A lone tyrosine, set on a helix among acidic and aliphatic neighbours, marked this site on a methionine ABC transporter ATP-binding protein from Streptomyces. The binder was an antibody Fv. No experimental measurements were used, so every structure and binding effect here is a computed prediction.

Target: MLPSRARTGEVLARFRASRERLAAAPGDGTARSAMDDDAYTLCVLMGRSTVHEAVMAAELHLAGPD

Starting Fv: VH: EVQLQESGPGLAKPSQTLSLTCSVTGSSIKSDGWNWIRKFPGNKLEYMGYISSNGKTDYNPSLKSQISITRDTSKNHYYLQLNSVTTEDTATYYCARDRNSGIPMDVWGTGTTVTVSS VL: DIVLTQSPASLPVSLGQRATISCRASKSLSYRGNSLFHWYQQKPGQPPKPLIYLESKLASGVPARFSGSGSGTDFTLNIHPVEEEDAATYYCQHELSEPDTFGGGTKLEIK

Here is the predicted structure of the unmutated complex.
Amino acid sequence: MLPSRARTGEVLARFRASRERLAAAPGDGTARSAMDDDAYTLCVLMGRSTVHEAVMAAELHLAGPD
Amino acid sequence: EVQLQESGPGLAKPSQTLSLTCSVTGSSIKSDGWNWIRKFPGNKLEYMGYISSNGKTDYNPSLKSQISITRDTSKNHYYLQLNSVTTEDTATYYCARDRNSGIPMDVWGTGTTVTVSS
Amino acid sequence: DIVLTQSPASLPVSLGQRATISCRASKSLSYRGNSLFHWYQQKPGQPPKPLIYLESKLASGVPARFSGSGSGTDFTLNIHPVEEEDAATYYCQHELSEPDTFGGGTKLEIK
């Protein structure tokens, strides 16, 4: 069963934003928590065990043919 | 602080198109995804659909032939249209932000009740 | 569609006691032990608000007397000790697949 493209895109964008916020302020516990939760969500949506694989799968899903 | 407020007609007749507005303050709607949910008499909740930060939509398959969710980013509003309503569409309609910091549907509007009757 | 069945529909409980609310999914919600499963609380006259997210994490401002557990098809919300302010309807929800669905609700009543 394929996840929604809209939801996938939103979670991916949020993950990336949280990651950038954390990189700019490594002690930001809120950004770390958000990044972890978004990574978790993306992994479950994409059916992957690592965030790297989940990001790759999400990009393919968003760019994919019908 | 993000706040959401629904507005709608209160009363609609069968076969009409129901149009609702969610007014968002405290955040740009371009930054987040946004949901519509309804609560029927008897307190059952139904997830209706979603519009993403990029404007893409997902709809509950049971509503797909009737529903449209759109937004106006210049007014910071998003909208629900439900075509060909029946008395079974009588409900309290909520708008909700998709999530913040991993928490889904973290902010909801206060709800607007729509009664569909002849 | 994945159907979420909550039990009980109505739960009278005495102050200070434990309330246990069950939600069962018609299909496993877990991928490798992980799931997108949430609980909401709706007090009279208010919209629903998040209570527990990602199975067991407390939403912002939720006291530690609330806890969530479970996996696969069986999920549980526990409240201990129950306080007067906990009188509300509780809903489970998943977002694994379309459509997202809610359980039918459990109305917690203080005896």

Heavy and light chain residues carry H: and L:, target residues have no prefix, and numbering is sequential along each chain. At the start, the heavy chain met S4, A6, E10 and R14, while CDR-L3 formed salt bridges with R7. CDR-L1, CDR-L2 and framework L:Y53 covered the stretch from D37 to S49, including that tyrosine, Y40.

For L:L36H+L:E95P, the interface was predicted to bind worse than the starting one. L:L36 had rested against T41, V44 and L45, and L:E95 had paired with R7. The variant could not be placed reliably, and either the polar histidine or the lost charge may have been responsible.

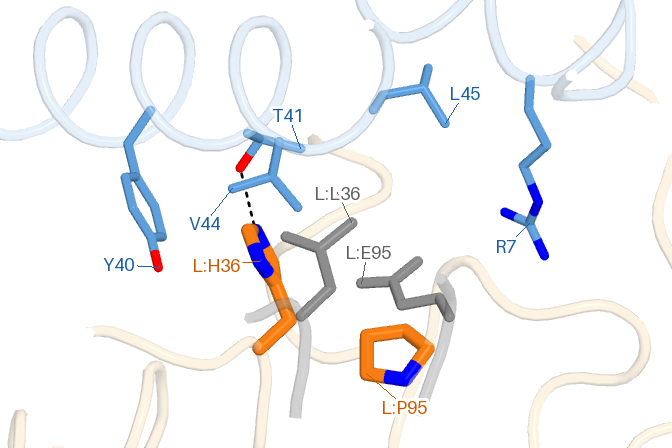
L:L36H+L:E95P near R7, Y40, T41, V44 and L45, with old side chains gray, new ones orange and target residues blue. Only one of the repeated predictions is pictured each time, with dashes for its possible hydrogen bonds; the text goes by what most predictions agree on, which may be fewer bonds.

Modelled with the target, H:R99D+L:Y53R seemed a much weaker binder. H:R99 in CDR-H3 had lain against R14 with a backbone hydrogen bond, and L:Y53 had hydrogen-bonded to D37. Both new charges looked complementary to nearby target residues, yet no dependable pose emerged.

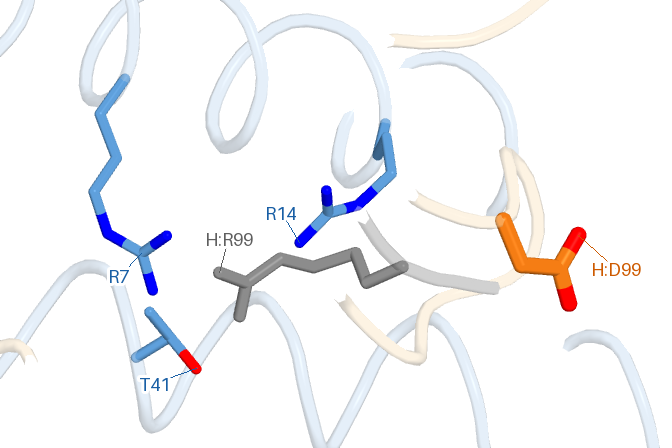
H:R99D with R7, R14 and T41.

H:K56L+L:R32L showed a large gain in predicted affinity and became the current lead. In CDR-H2, lysine had only grazed A6, whereas leucine settled against it. In CDR-L1, leucine replaced a hydrogen bond to S49 with close packing. Nonpolar contact and less positive charge beside the target's arginines may both have helped, though neither substitution was isolated.

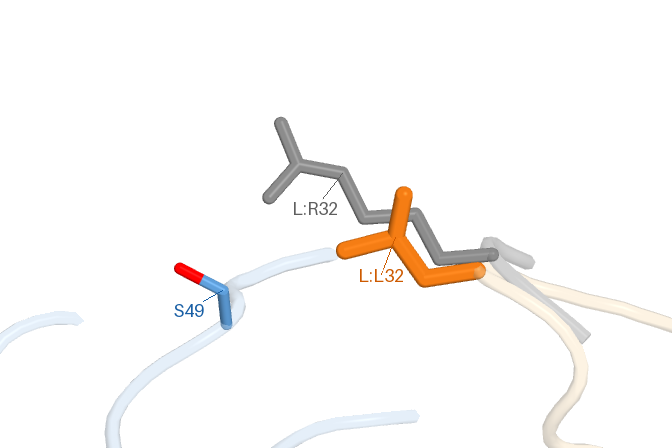
L:R32L beside S49.

H:D58E+L:L32G looked like a far worse binder than the current lead in the model. The longer acid in CDR-H2 touched S4 and A6 but lost the hydrogen bond to S4, while glycine gave up the contact with S49. Either loss could have mattered.

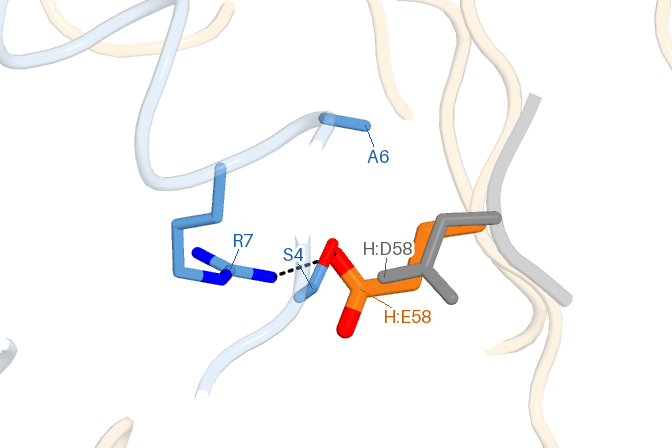
H:D58E with S4, A6 and R7.

For H:R99W+L:E98T, binding was expected to fall sharply. Tryptophan replaced the flexible arginine alongside R14, and threonine replaced a CDR-L3 glutamate that only brushed S4. The heavy chain substitution disturbed more contact, but without a credible pose the cause stayed open.

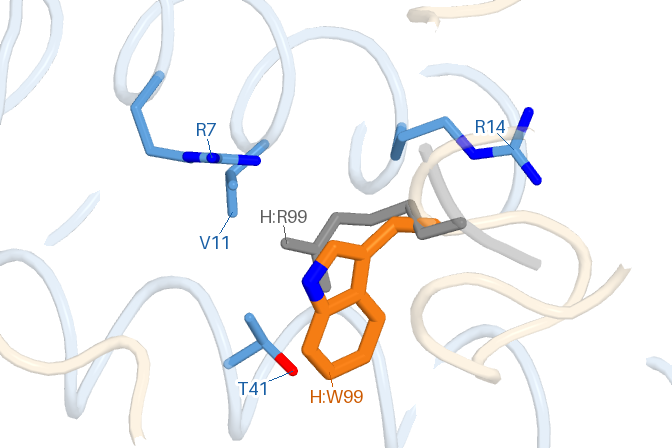
H:R99W laid onto the earlier design's pose, with R7, V11, R14 and T41.

With H:S101D+L:E95L, the interface was computed to bind far worse, and its arrangement was uncertain. H:S101 in CDR-H3 had sat lightly by R14, A34 and D37, so aspartate risked repulsion from D37. L:E95 only skimmed R7 and L45 in the current lead, but leucine still removed a charge near R7.

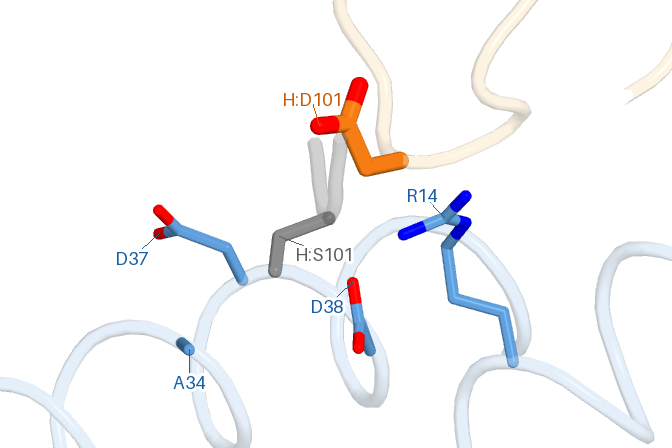
H:S101D with R14, A34, D37 and D38.

L:Y31D seemed a weaker binder when modelled. The CDR-L1 tyrosine had lain across G47 and R48 and hydrogen-bonded to the G47 backbone, whereas aspartate made no lasting contact. L:L32 reached R48, but L:L36 lost Y40 and L45, suggesting that the ring also helped seat its loop.

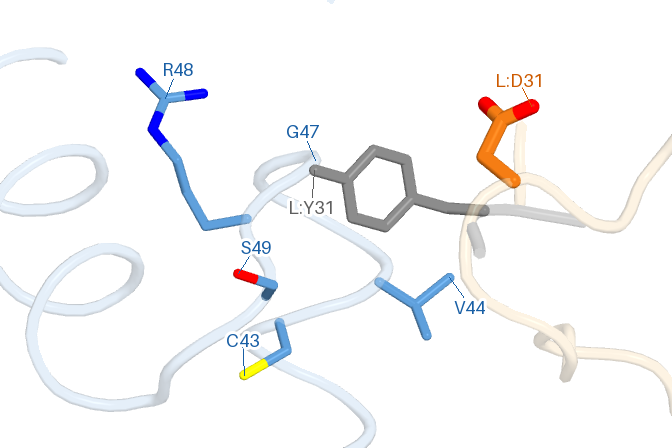
L:Y31D with C43, V44, G47, R48 and S49.

Against the current lead, L:Y31F showed a gain in predicted affinity and was carried forward. Phenylalanine stayed against G47 and R48 without the hydrogen bond. Taken with the aspartate result, this pointed to the ring as the useful part, and the hydroxyl may have cost more to desolvate than it repaid.

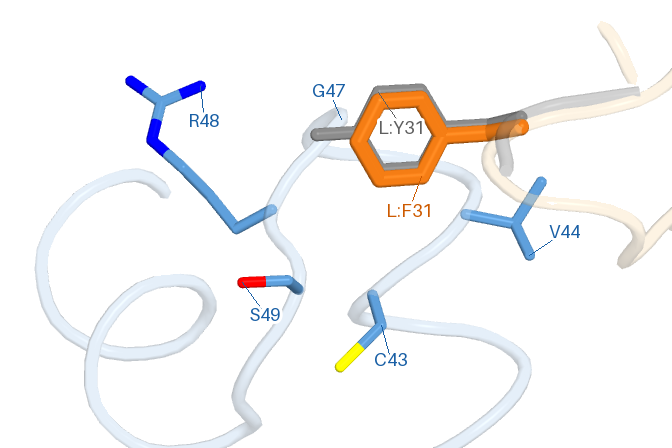
L:Y31F with C43, V44, G47, R48 and S49.

H:D98E looked like a much poorer binder in the prediction. The CDR-H3 aspartate had sat near the like-charged E10, and glutamate instead formed a salt bridge with R7. L:F31 gained V44, but H:Y50 lost its packing with E10 and H:R99 with R14. The new ion pair apparently came at the expense of the surrounding fit.

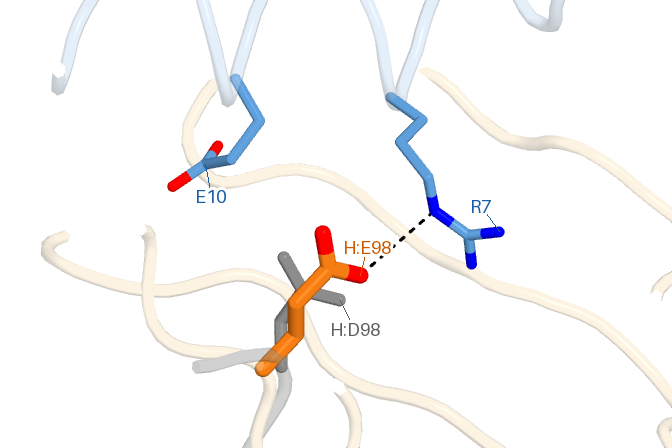
H:D98E with R7 and E10.

For H:S101R+L:L32D, the model expected a steep drop in binding and found no trustworthy pose. A long arginine replaced the small serine near R14, A34 and D37, and an acid replaced the leucine against S49. Crowding and lost nonpolar contact were both plausible causes.

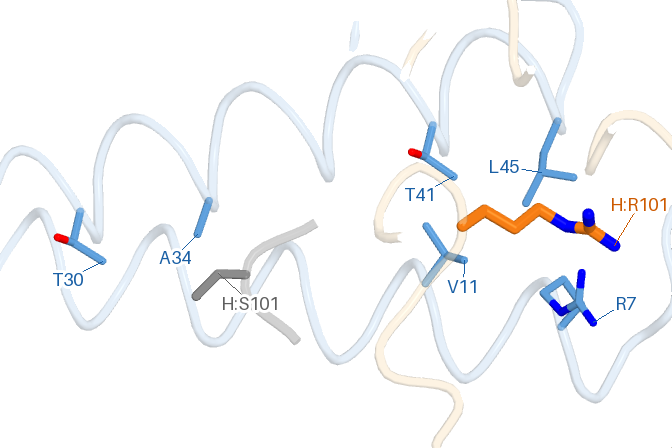
H:S101R laid onto the earlier design's pose, with R7, V11, T30, A34, T41 and L45.

For H:Y50S+H:G102D, predicted binding was far worse, with no settled complex. Serine removed a CDR-H2 ring that had covered A6 and E10. Aspartate replaced a CDR-H3 glycine at the edge of D37 and D38, where another acid would probably be repelled.

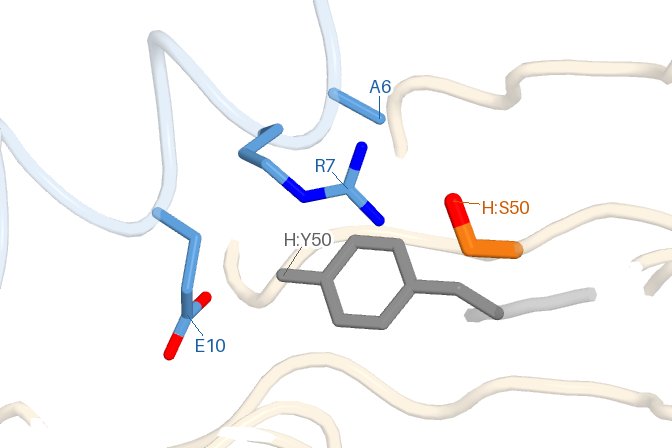
H:Y50S with A6, R7 and E10.

In the modelled complex, L:N34R seemed a weaker binder. Like the CDR-L1 asparagine, arginine leaned on Y40, and it added a backbone hydrogen bond there and a salt bridge with D37. L:F31 also gained contacts. However, the hydrogen bonds from L:Y53 to D37 and H:D58 to S4 disappeared, as did the L:L36 contact with L45. Arginine may have competed for D37 and shifted the interface.

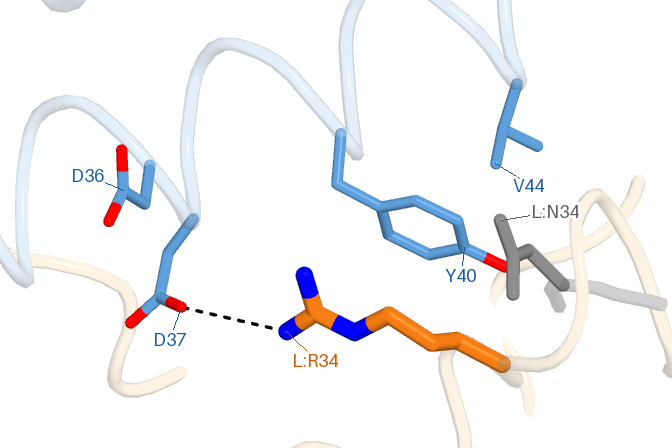
L:N34R with D36, D37, Y40 and V44.

L:L36F showed a large loss of computed affinity. Leucine had fitted among Y40, T41, V44 and L45, and the variant could not be docked convincingly. The rigid ring was probably too bulky for that helical surface.

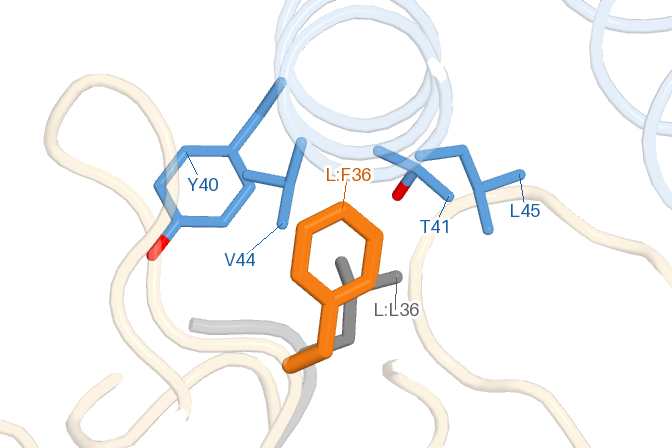
L:L36F laid onto the earlier design's pose, with Y40, T41, V44 and L45.

L:L36P was predicted to bind about as well as the current lead and was not kept. Proline retained only V44. Elsewhere, H:D58 traded its S4 hydrogen bond for a salt bridge with R7, and L:F31 lost R48 but gained a backbone hydrogen bond to Y40. A compact nonpolar residue seemed tolerable, perhaps because other contacts compensated.

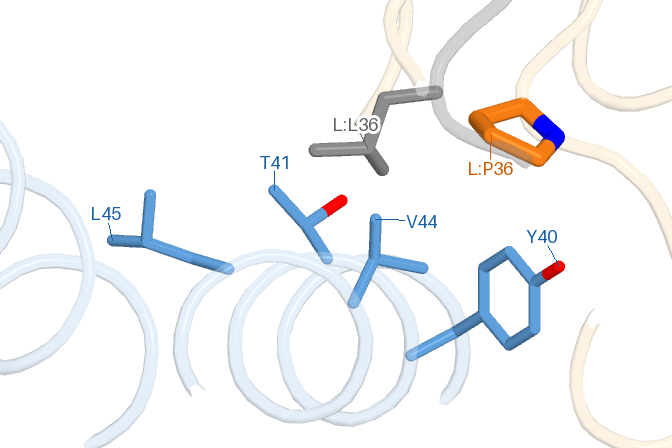
L:L36P with Y40, T41, V44 and L45.

For L:L36H+L:Y53K, binding was expected to fall a long way, and no reliable pose was obtained. Histidine again put a polar ring beside V44 and L45, while lysine removed the aromatic contact with D37. As with the earlier arginine at L:53, a positive charge facing D37 did not rescue the pair.

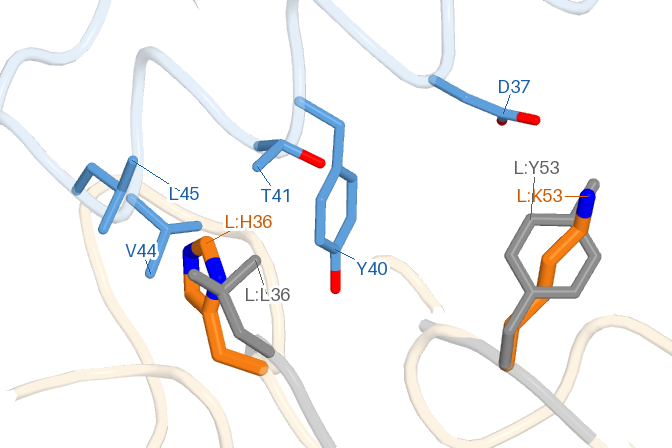
L:L36H+L:Y53K laid onto the earlier design's pose, with D37, Y40, T41, V44 and L45.

With H:G102P, the interface was predicted to bind far worse. Glycine had scarcely met D37 and D38. Proline pressed against D37, but L:Y53 lost its packing there and H:D32 lost its salt bridge with R14. Together with the aspartate variant, this suggested that the loop needed glycine's small size or flexibility.

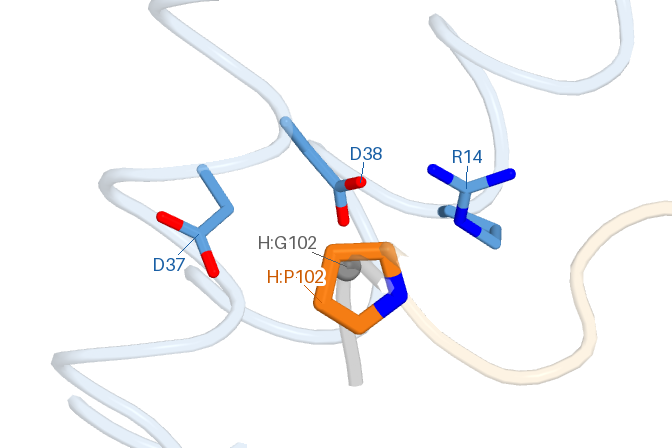
H:G102P with R14, D37 and D38.

H:Y50G+H:S52A seemed a stronger binder in the model and became the current lead. Glycine gave up the tyrosine's contacts with A6 and E10, while alanine kept the serine's contact with A6. H:S31 and H:G33 gained backbone hydrogen bonds to R14 and E10 respectively, and H:L56 reached R5, although H:D58 and H:R99 lost their hydrogen bonds to S4 and R14. Smaller CDR-H2 side chains may have let the heavy chain settle closer, but neither could be credited alone. The result also hinted that H:G102D had been the main liability in the earlier H:Y50S pair.

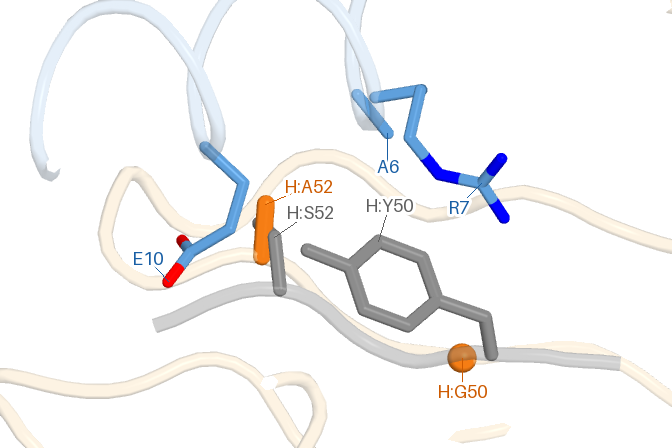
H:Y50G+H:S52A with A6, R7 and E10.

This was the best design overall, carrying H:Y50G+H:S52A+H:K56L+L:Y31F+L:R32L. It had a confidently modelled interface and was predicted to bind far better than the start.

Final Fv: VH: EVQLQESGPGLAKPSQTLSLTCSVTGSSIKSDGWNWIRKFPGNKLEYMGGIASNGLTDYNPSLKSQISITRDTSKNHYYLQLNSVTTEDTATYYCARDRNSGIPMDVWGTGTTVTVSS VL: DIVLTQSPASLPVSLGQRATISCRASKSLSFLGNSLFHWYQQKPGQPPKPLIYLESKLASGVPARFSGSGSGTDFTLNIHPVEEEDAATYYCQHELSEPDTFGGGTKLEIK

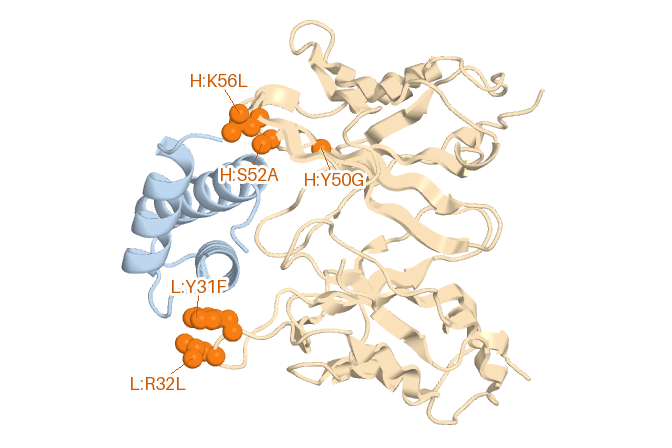
The whole final complex, with the target pale blue, the binder pale orange and side chains that differ from the start as orange spheres.

The predictions favored nonpolar contact at the edges of this site: phenylalanine at L:31 over G47 and R48 and, as a pair, leucines at L:32 by S49 and H:56 by R5 and A6. Small residues at H:50 and H:52 were favored together. The patch of Y40, T41, V44 and L45 suited a modest aliphatic residue at L:36, with L:N34, L:S35 and L:L54 also around Y40.

Polar contacts carried the rest of the modelled interface. R7 paired with the acids H:D58, L:E95 and L:D100, E10 hydrogen-bonded to H:G33 and H:S53, R14 met H:S31, H:D32 and H:R99, and D37 met L:Y53 and L:K57. The predictions disfavored aromatic bulk at L:36, an acid at L:31 and replacing H:G102. They also went against charged residues at H:101 and L:53 and replacements of H:R99, although those were seen only in pairs. Longer side chains at H:98 and L:34 formed new salt bridges but displaced existing contacts, and both lowered predicted affinity.